Mutating a nanobody against an RNA polymerase alpha C-terminal domain protein

Target sequence: MTNHTIIRFDKEKYLQEPIEMLELSVRLTKILKKNDIHTLEDLITKDTFELEGTGPVFRKELEEVIYEIKLEVNK

Starting nanobody (VHH) sequence: QVQLVESGGGLVQAGGSLRLSCAASGFSVEVWRMEWYRQAPGKEREGVAVLEPDGHGTRYADSVKGRFTISRDNAKNTVYLQMNSLKPEDTAVYYCNVRTPLSRLSGSGYWGQGTQVTVSA

In silico complex, binder last:
Amino acid sequence: MTNHTIIRFDKEKYLQEPIEMLELSVRLTKILKKNDIHTLEDLITKDTFELEGTGPVFRKELEEVIYEIKLEVNK
Amino acid sequence: QVQLVESGGGLVQAGGSLRLSCAASGFSVEVWRMEWYRQAPGKEREGVAVLEPDGHGTRYADSVKGRFTISRDNAKNTVYLQMNSLKPEDTAVYYCNVRTPLSRLSGSGYWGQGTQVTVSA
């Protein structure tokens, strides 16, 4: 591990990244965008419970991705 | 829309140098792991260089260590591969790739179209 100042991960810039970086299914990505979810930050801060057009497969995909994003920013 | 576009390839004599560029759009190159791969005719694609987020660490294939350098320019959102002391065996199509731990959930990351590097004896 190196100096914090030199190597610290910029979580704010990471959270501003587009959801396209997650490589979710095309349909799920469109559903998220229709609900004003465009960034990683939107995904973890906005209510995604039972979004219109999502079923069990999409919900599981979302839960896994949200979990991974939260892990990354809390390192 | 995420896009990667490689450029800078060409024909060069052995011992020469080239700098490849990977212009990225739709994401920030400094927050994701950026990689260069290459594929020679009849061979499998192989990793060449890795640049970790925020300039935090680099790794190279043994065959290119000391000759190749990966870097980035955040203002231009561009990743580079400086290739020195080129050898005929470096002849390949070179690809830029962005990978995240999250892309393994649904895909293999994003790839550019590649740029041809040909090194003559």

The target is an RNA polymerase alpha subunit C-terminal domain-containing protein from an unclassified Sporosarcina. Every structure and binding outcome here comes from computed prediction, not measurement. Numbering is sequential along each chain and follows no antibody scheme.

The starting site spans helices and loops. Binder Val2, Phe27, Trp32 and Val98 gather around target Met21. In CDR1, Ser28 and Trp32 hydrogen-bond to target Glu17, and Glu30 forms a salt bridge with target Lys13. CDR2 lies along target Ile7, Phe9 and Asp10, while CDR3 reaches target Glu20, Leu22, Glu23 and Glu68. Each mutant is built from, and compared with, the parent sequence, meaning the best design so far.

1. Evaluated: methionine in place of Val31 in CDR1 and serine in place of Arg104 in CDR3. This mutant is predicted to bind more strongly than the starting nanobody. Met31 keeps valine's contacts with target Lys13 and Glu17 and extends to the rings of Phe9 and Tyr14, good partners for a flexible nonpolar chain. Arg104 has no lasting partner, whereas Ser104 hydrogen-bonds to target Glu68. Either mutation could supply the gain, and both enter the parent sequence.

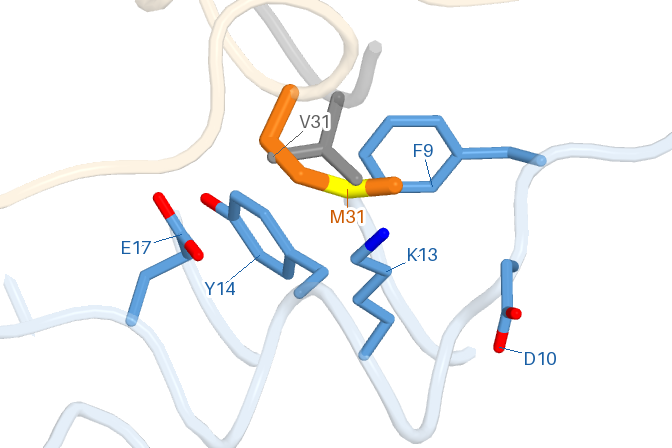
Methionine in place of Val31 near target Phe9, Lys13, Tyr14 and Glu17, with the old side chain gray, the new one orange and target residues blue. In every panel, a dashed line is a polar contact in that particular model; a bond that most other predictions lack is treated as absent in the text.

2. Swap in arginine for Phe27 in CDR1, tryptophan for Asp54 in CDR2 and glutamine for Arg99 in CDR3, and the nanobody ends up a far weaker predicted binder. In the parent, Phe27 rests on target Met21, Asp54 on target Phe9, and Arg99 grazes target Glu23. The mutant cannot be placed reliably, so its contacts are unknown. Putting a charge beside Met21 is a plausible cause, though not an isolated one. The parent stays.

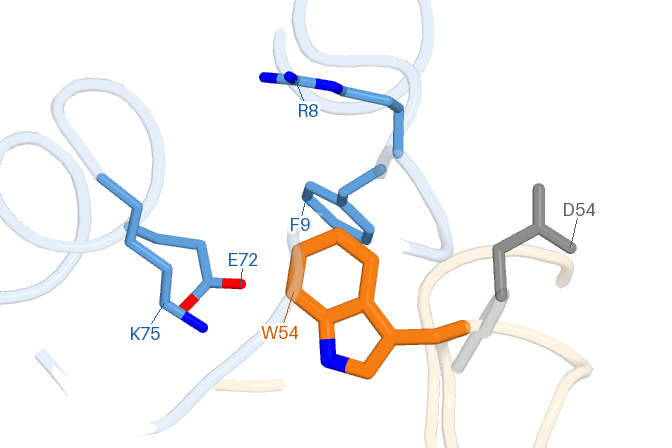
Tryptophan in place of Asp54, overlaid on the parent's pose, with target Arg8, Phe9, Glu72 and Lys75.

3. What alanine in place of Ser103 in CDR3 produces is essentially unaltered predicted binding. Ser103 only brushes target Glu68, and alanine makes no persistent contact, so the hydroxyl appears dispensable. Neighbouring binder Ser104 loses its hydrogen bond to Glu68 at no evident cost. The mutation is not carried forward.

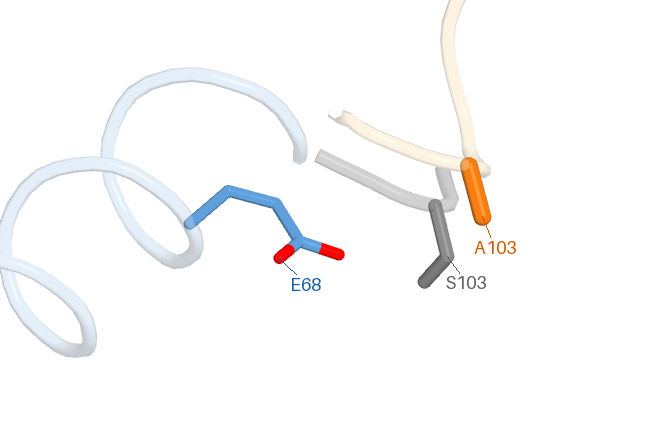
Alanine in place of Ser103, with target Glu68.

4. Entry: leucine in place of Asp54 and methionine in place of Gly55, both in CDR2. Predicted effect: strongly unfavorable for binding. Leu54 lies against target Phe9 as aspartate does, and Met55 reaches target Ile6 where glycine has no regular partner. However, binder Met31 loses Phe9. The extra nonpolar contact may come at the expense of existing packing, or the turn may need glycine's flexibility. Neither mutation is kept.

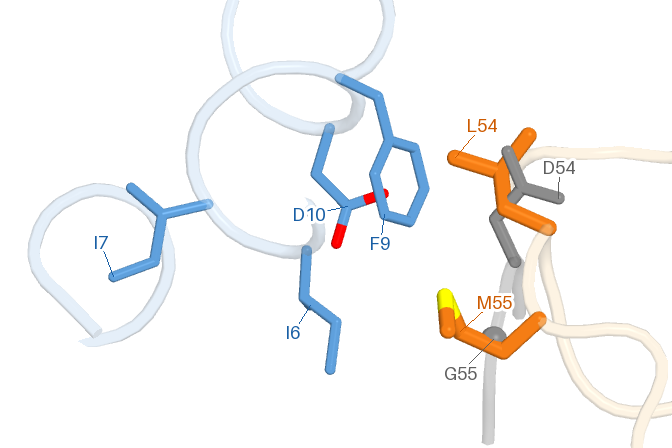
Leucine and methionine in place of Asp54 and Gly55, with target Ile6, Ile7, Phe9 and Asp10.

5. The outcome of valine in place of Pro53 and tryptophan in place of Gly55 in CDR2, with arginine in place of Ser104 in CDR3, is a predicted loss of binding. Val53 meets target Phe9 more fully than proline does, but bulky Trp55 only skims target Ile7. Arg104 gives up serine's contacts with target Glu68 and forms no salt bridge, despite the opposite charges. The three effects cannot be separated, and the parent stands.

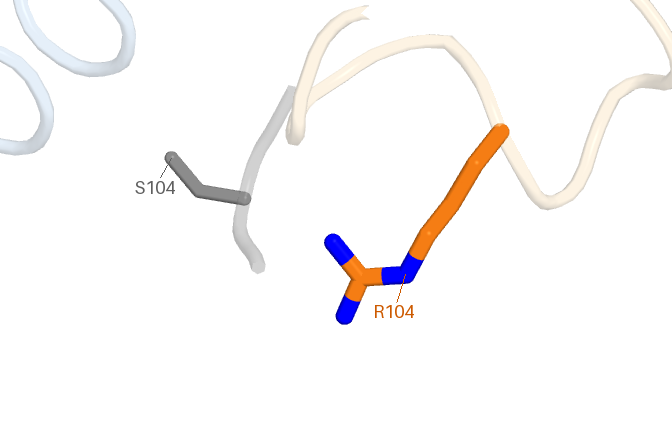
Arginine in place of Ser104, with the parent overlaid on the mutant's pose and no target residue near enough to draw.

6. Evaluated: aspartate in place of Glu30 in CDR1 and tyrosine in place of Gly107 in CDR3. This mutant is predicted to bind more weakly than the parent sequence. The shorter Asp30 retains the salt bridge to target Lys13 but no longer lies against it. Tyr107 rests on target Glu23, which glycine hardly reaches. Elsewhere, binder Met31 loses target Phe9 and binder Ser104 loses its hydrogen bond to target Glu68, suggesting a less comfortable overall fit. Both mutations are dropped.

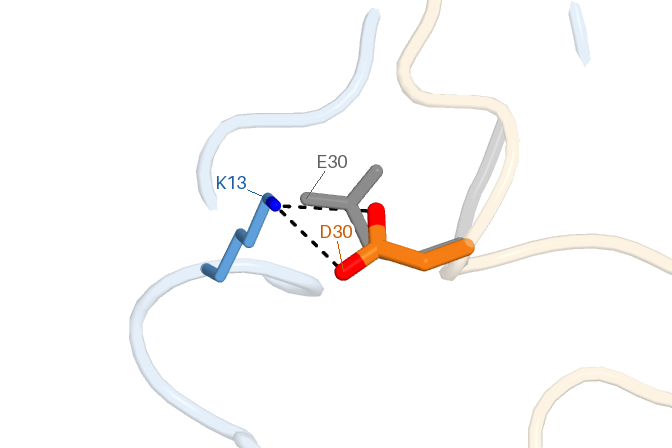
Aspartate in place of Glu30, with target Lys13.

7. Swap in aspartate for Glu30 in CDR1, plus tyrosine for Val98 and isoleucine for Leu105 in CDR3, and the nanobody ends up a weaker predicted binder. Asp30 again keeps only its salt bridge to target Lys13. Tyr98 preserves valine's contact with target Met21 and adds hydrogen bonds to that residue's backbone and to target Glu23. Ile105 loses leucine's contacts with target Leu22 and Val65, and binder Tyr110 loses its bond to the backbone of target Glu20. Packing also grows elsewhere, so added contacts alone are a poor guide. The parent stays.

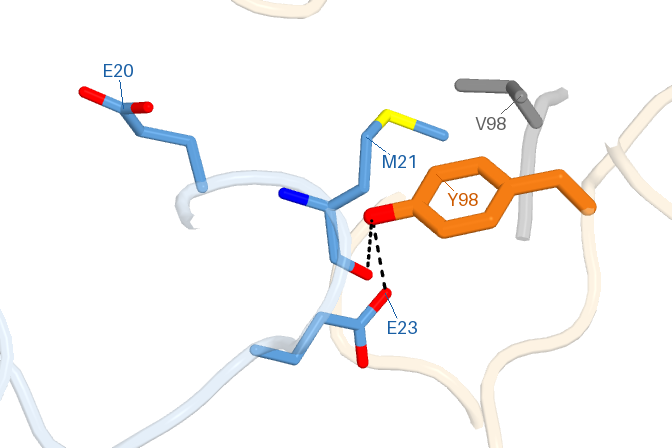
Tyrosine in place of Val98, with target Glu20, Met21 and Glu23.

8. What arginine in place of Phe27 in CDR1 produces, together with glycine in place of Ser103 and glutamate in place of Gly107 in CDR3, is much weaker predicted binding. No dependable bound arrangement emerges. Arg27 removes the ring that covers target Met21. Ser103 and Gly107 only graze target Glu68 and Glu23, respectively, though a new glutamate could be repelled by that acidic surface. None is kept.

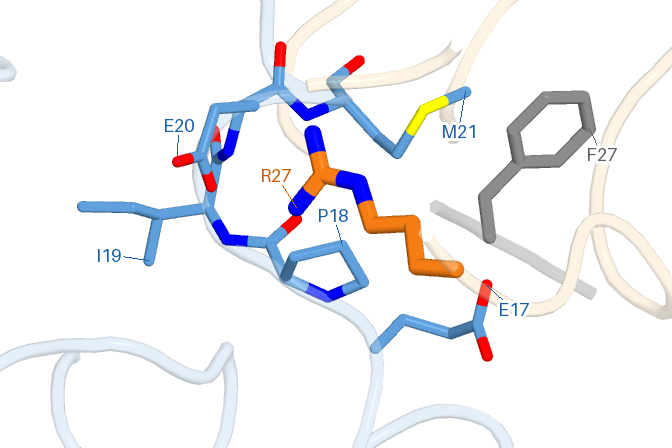
Arginine in place of Phe27, overlaid on the parent's pose, with target Glu17 through Met21.

9. The outcome of asparagine in place of Phe27, alone in CDR1, is a large predicted loss of binding. A small polar amide replaces the ring on target Met21, and the nanobody again has no well-defined position. This single mutation shows that the position matters, probably through nonpolar packing against the methionine. Losing the ring could also account for mutants 2 and 8. Phe27 stays.

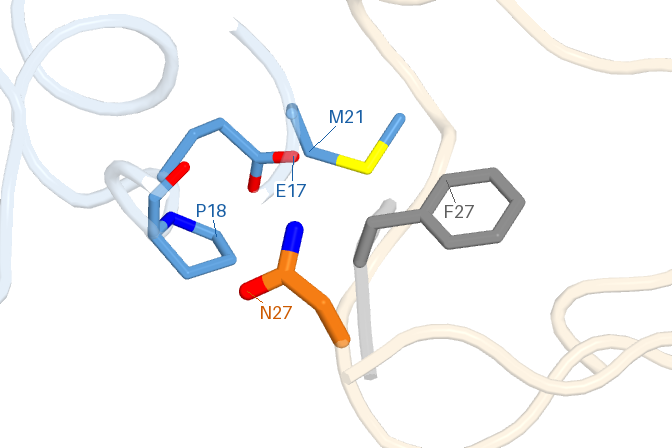
Asparagine in place of Phe27, overlaid on the parent's pose, with target Glu17, Pro18 and Met21.

10. Entry: glutamine in place of Glu30 in CDR1 and tryptophan in place of Val98 in CDR3. Predicted effect: strongly unfavorable for binding. The complex is too uncertain for its contacts to be read. Glutamine lacks the charge that pairs with target Lys13, and tryptophan may overcrowd the space beside target Met21 that valine occupies. Neither explanation is tested separately here, and the parent stands.

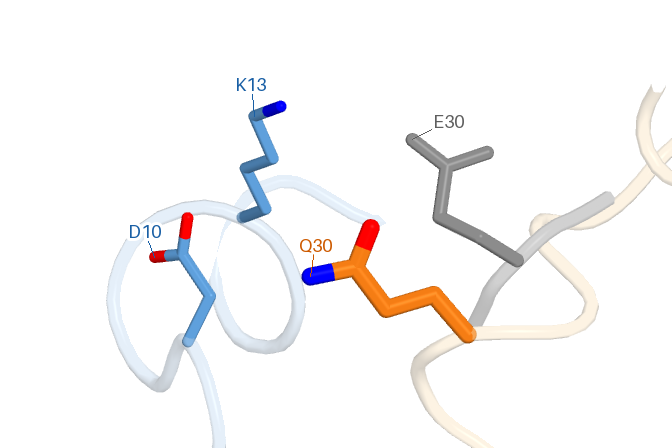
Glutamine in place of Glu30, with target Asp10 and Lys13.

11. Evaluated: tryptophan in place of Phe27 in CDR1 and leucine in place of Val98 in CDR3. This mutant is predicted to bind far more weakly than the parent sequence. Both positions still contact target Met21. Binder Tyr110 gains target Glu23, while binder Ser104 loses its hydrogen bond to target Glu68. Both replacements are hydrophobic but larger, which suggests that shape matters around Met21 as well as chemistry. Both are dropped.

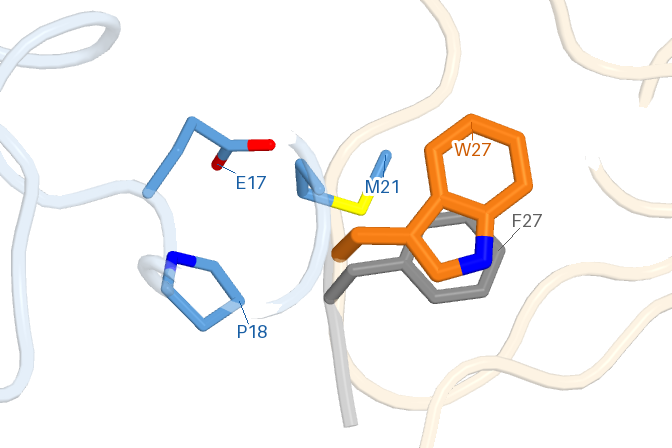
Tryptophan in place of Phe27, with target Glu17, Pro18 and Met21.

12. Swap in isoleucine for Thr100 in CDR3 and the nanobody ends up a far weaker predicted binder. Threonine lightly touches target Met21 and Glu23, whereas isoleucine presses against both. Further along the loop, Ser104 loses its hydrogen bond to target Glu68 and Leu105 loses target Val65. The added bulk may wedge CDR3 away from the helix bearing those residues. The parent stays.

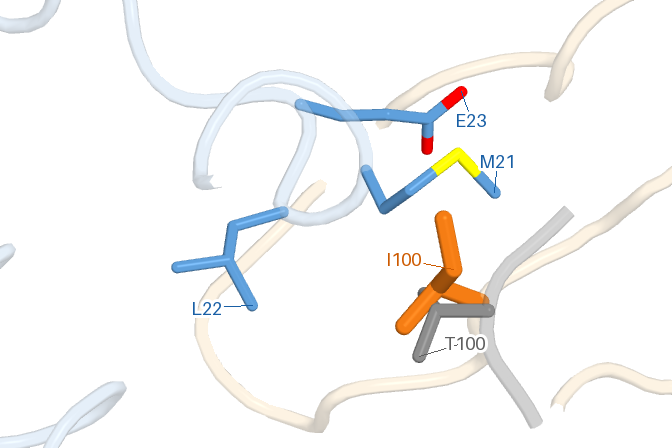
Isoleucine in place of Thr100, with target Met21, Leu22 and Glu23.

13. What tryptophan in place of Met31 in CDR1 produces is weaker predicted binding. Trp31 keeps target Lys13, Tyr14 and Glu17 but trades nonpolar Phe9 for charged Asp10. Its binder neighbours also suffer: Glu30 loses the Lys13 salt bridge and Trp32 loses Tyr14. A broad, rigid ring seems to fit less well here than flexible methionine, which is retained.

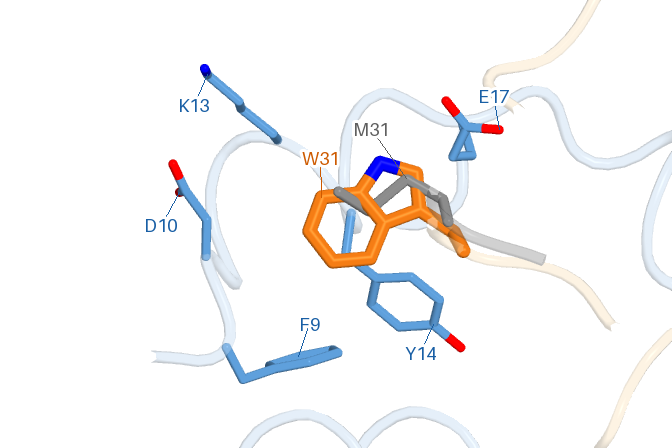
Tryptophan in place of Met31, with target Phe9, Asp10, Lys13, Tyr14 and Glu17.

14. Entry: valine in place of Leu105 in CDR3. Predicted effect: favorable for binding. The shorter side chain keeps target Leu22 and exchanges Val65 for Glu23, while the backbone of binder Ser108 gains a hydrogen bond to Glu23. A smaller hydrophobic residue may let the loop settle closer while still covering Leu22. This mutant becomes the parent sequence.

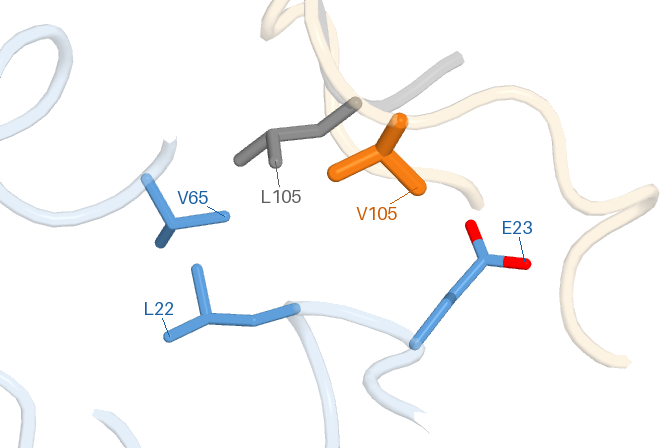
Valine in place of Leu105, with target Leu22, Glu23 and Val65.

15. The outcome of serine in place of Glu30 in CDR1 and alanine in place of Ser103 in CDR3 is no real change in predicted binding. Ser30 gives up the salt bridge and scarcely reaches target Lys13. In the current parent, Ser103 hydrogen-bonds to target Glu68 through side chain and backbone, and alanine keeps the backbone bond. Binder Pro53 takes over from Asp54 against target Phe9. The salt bridge appears to add little, as is common when water competes for the charges. The parent stays.

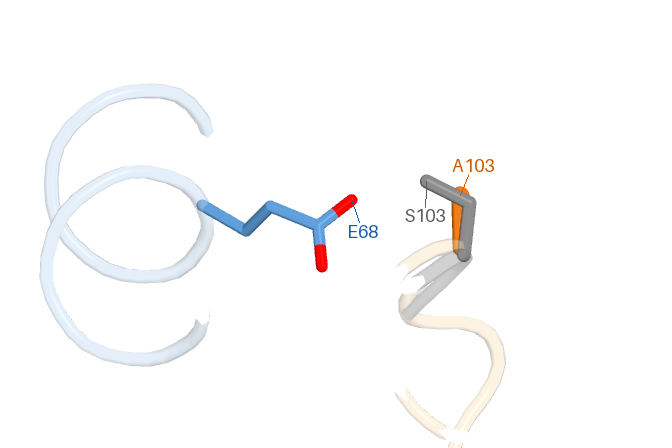
Alanine in place of Ser103, beside target Glu68.

16. Evaluated: alanine in place of Ser103 alone, now with Val105 present. This mutant is predicted to bind about as strongly as the parent sequence. The side-chain bond to target Glu68 disappears and the backbone bond, which needs no hydroxyl, persists. Comparison with mutant 15 implies that Ser30 is also roughly neutral. The parent is unchanged.

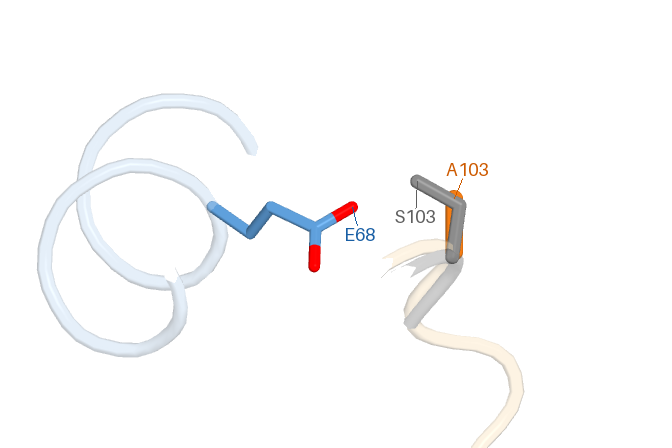
Serine and alanine at binder position 103, with target Glu68.

17. Swap in serine for Glu30 in CDR1, with alanine for Ser103 and glycine for Ser108 in CDR3, and the nanobody ends up a far weaker predicted binder. Ser30 again only grazes target Lys13. Position 108 loses its backbone bond to target Glu23, and positions 103 and 104 lose their hydrogen bonds to target Glu68. Gly108 is the only difference from mutant 15, which points to it as the cause. This mutant is set aside.

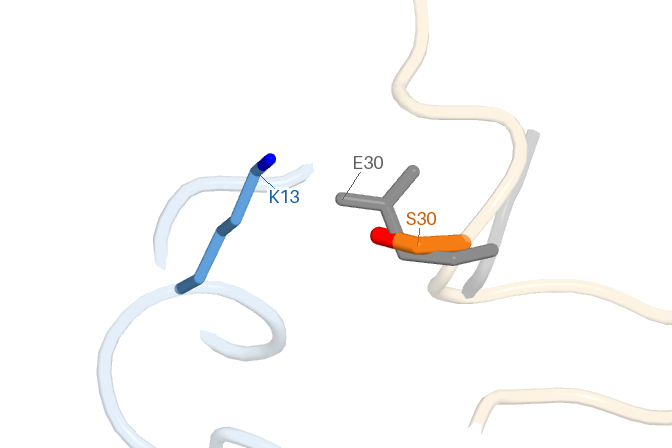
Serine in place of Glu30, with target Lys13.

18. What glycine in place of Ser108 produces by itself is much weaker predicted binding. The backbone bond to target Glu23 again fades to a glancing contact. Binder Ser103 loses its hydrogen bonds to target Glu68, and binder Ser104 loses its backbone bond there. Glycine can make the same backbone bonds as serine, so the likely problem is added flexibility that unsettles CDR3. Ser108 stays.

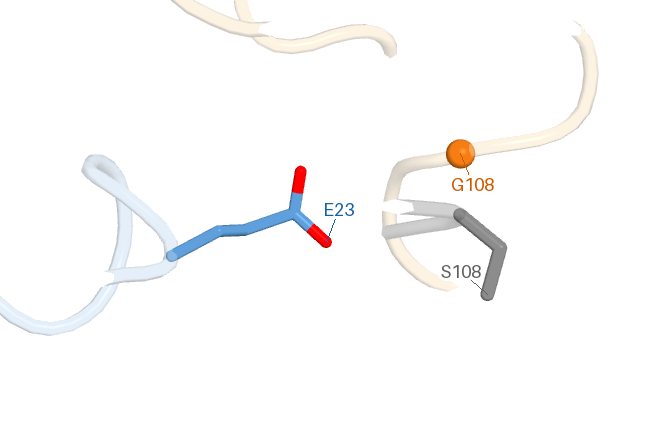
Glycine in place of Ser108, with target Glu23.

19. Entry: serine in place of Glu30 in CDR1, with serine in place of Thr100 and alanine in place of Ser103 in CDR3. Predicted effect: favorable for binding. As in mutant 15, Ser30 loses the salt bridge to target Lys13 and Ala103 keeps the backbone bond to target Glu68. Ser100 is the only difference from that neutral mutant, so it accounts for the gain in this background. Threonine skims target Met21, Leu22 and Glu23, and serine only Met21. The contacts do not explain the gain, though relief of crowding would fit the loss with isoleucine. Binder Ser108 even loses its bond to Glu23, so that bond is not essential. All three mutations are kept.

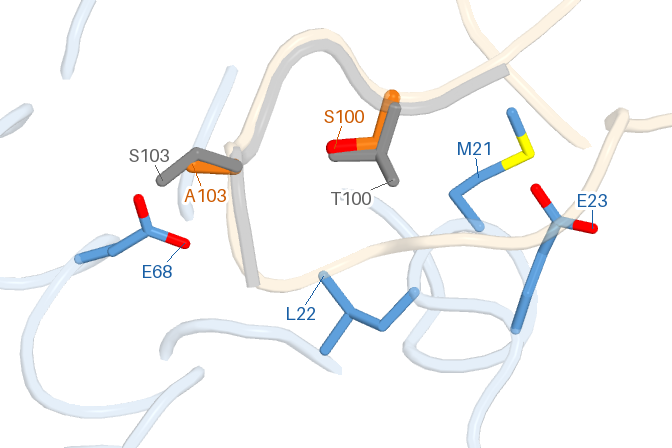
Alanine in place of Ser103 and serine in place of Thr100, with target Met21, Leu22, Glu23 and Glu68.

Mutant 19 is the best design overall and is predicted to bind far more strongly than the starting nanobody. It differs from the start by Ser30, Met31, Ser100, Ala103, Ser104 and Val105.

Final sequence: QVQLVESGGGLVQAGGSLRLSCAASGFSVSMWRMEWYRQAPGKEREGVAVLEPDGHGTRYADSVKGRFTISRDNAKNTVYLQMNSLKPEDTAVYYCNVRSPLASVSGSGYWGQGTQVTVSA

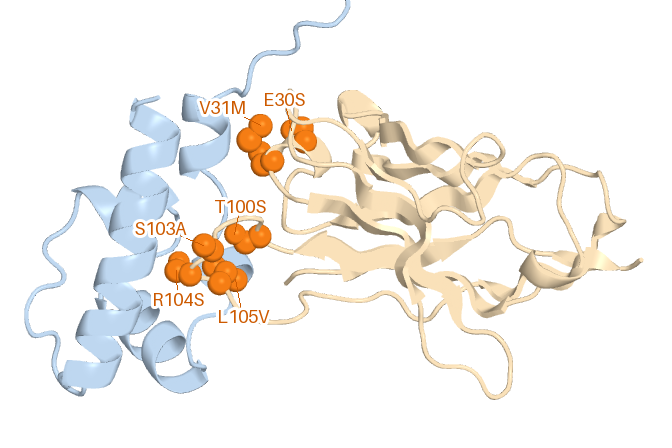
The whole final complex, with the target pale blue, the binder pale orange and side chains that differ from the start as orange spheres.

The predictions favor a closely fitted hydrophobic cluster around target Met21, formed by binder Val2, Phe27, Trp32, Val98 and Tyr110. Every mutant that replaces Phe27 or enlarges Val98 fares worse, although position 98 is never changed alone. Nearby, flexible methionine at binder position 31 suits target Phe9 and Tyr14, and binder Ser28 and Trp32 supply hydrogen bonds to target Glu17.

In CDR3, the predictions favor small side chains: serine at 100, valine at 105 against target Leu22, and serine at 104 against target Glu68, though the last is never isolated. The loop's backbone provides much of the hydrogen bonding to target Glu23 and Glu68. The binder's charge at 30 and hydroxyl at 103 appear optional.

The changes to avoid, by these predictions, are a polar residue at 27, tryptophan at 31, added bulk at 100 and glycine at 108. Large replacements at 54 and 55 also appear only in losing combinations. Against this target, modelled binding seems to depend more on side chains that let the loops sit comfortably than on larger ones that add contacts.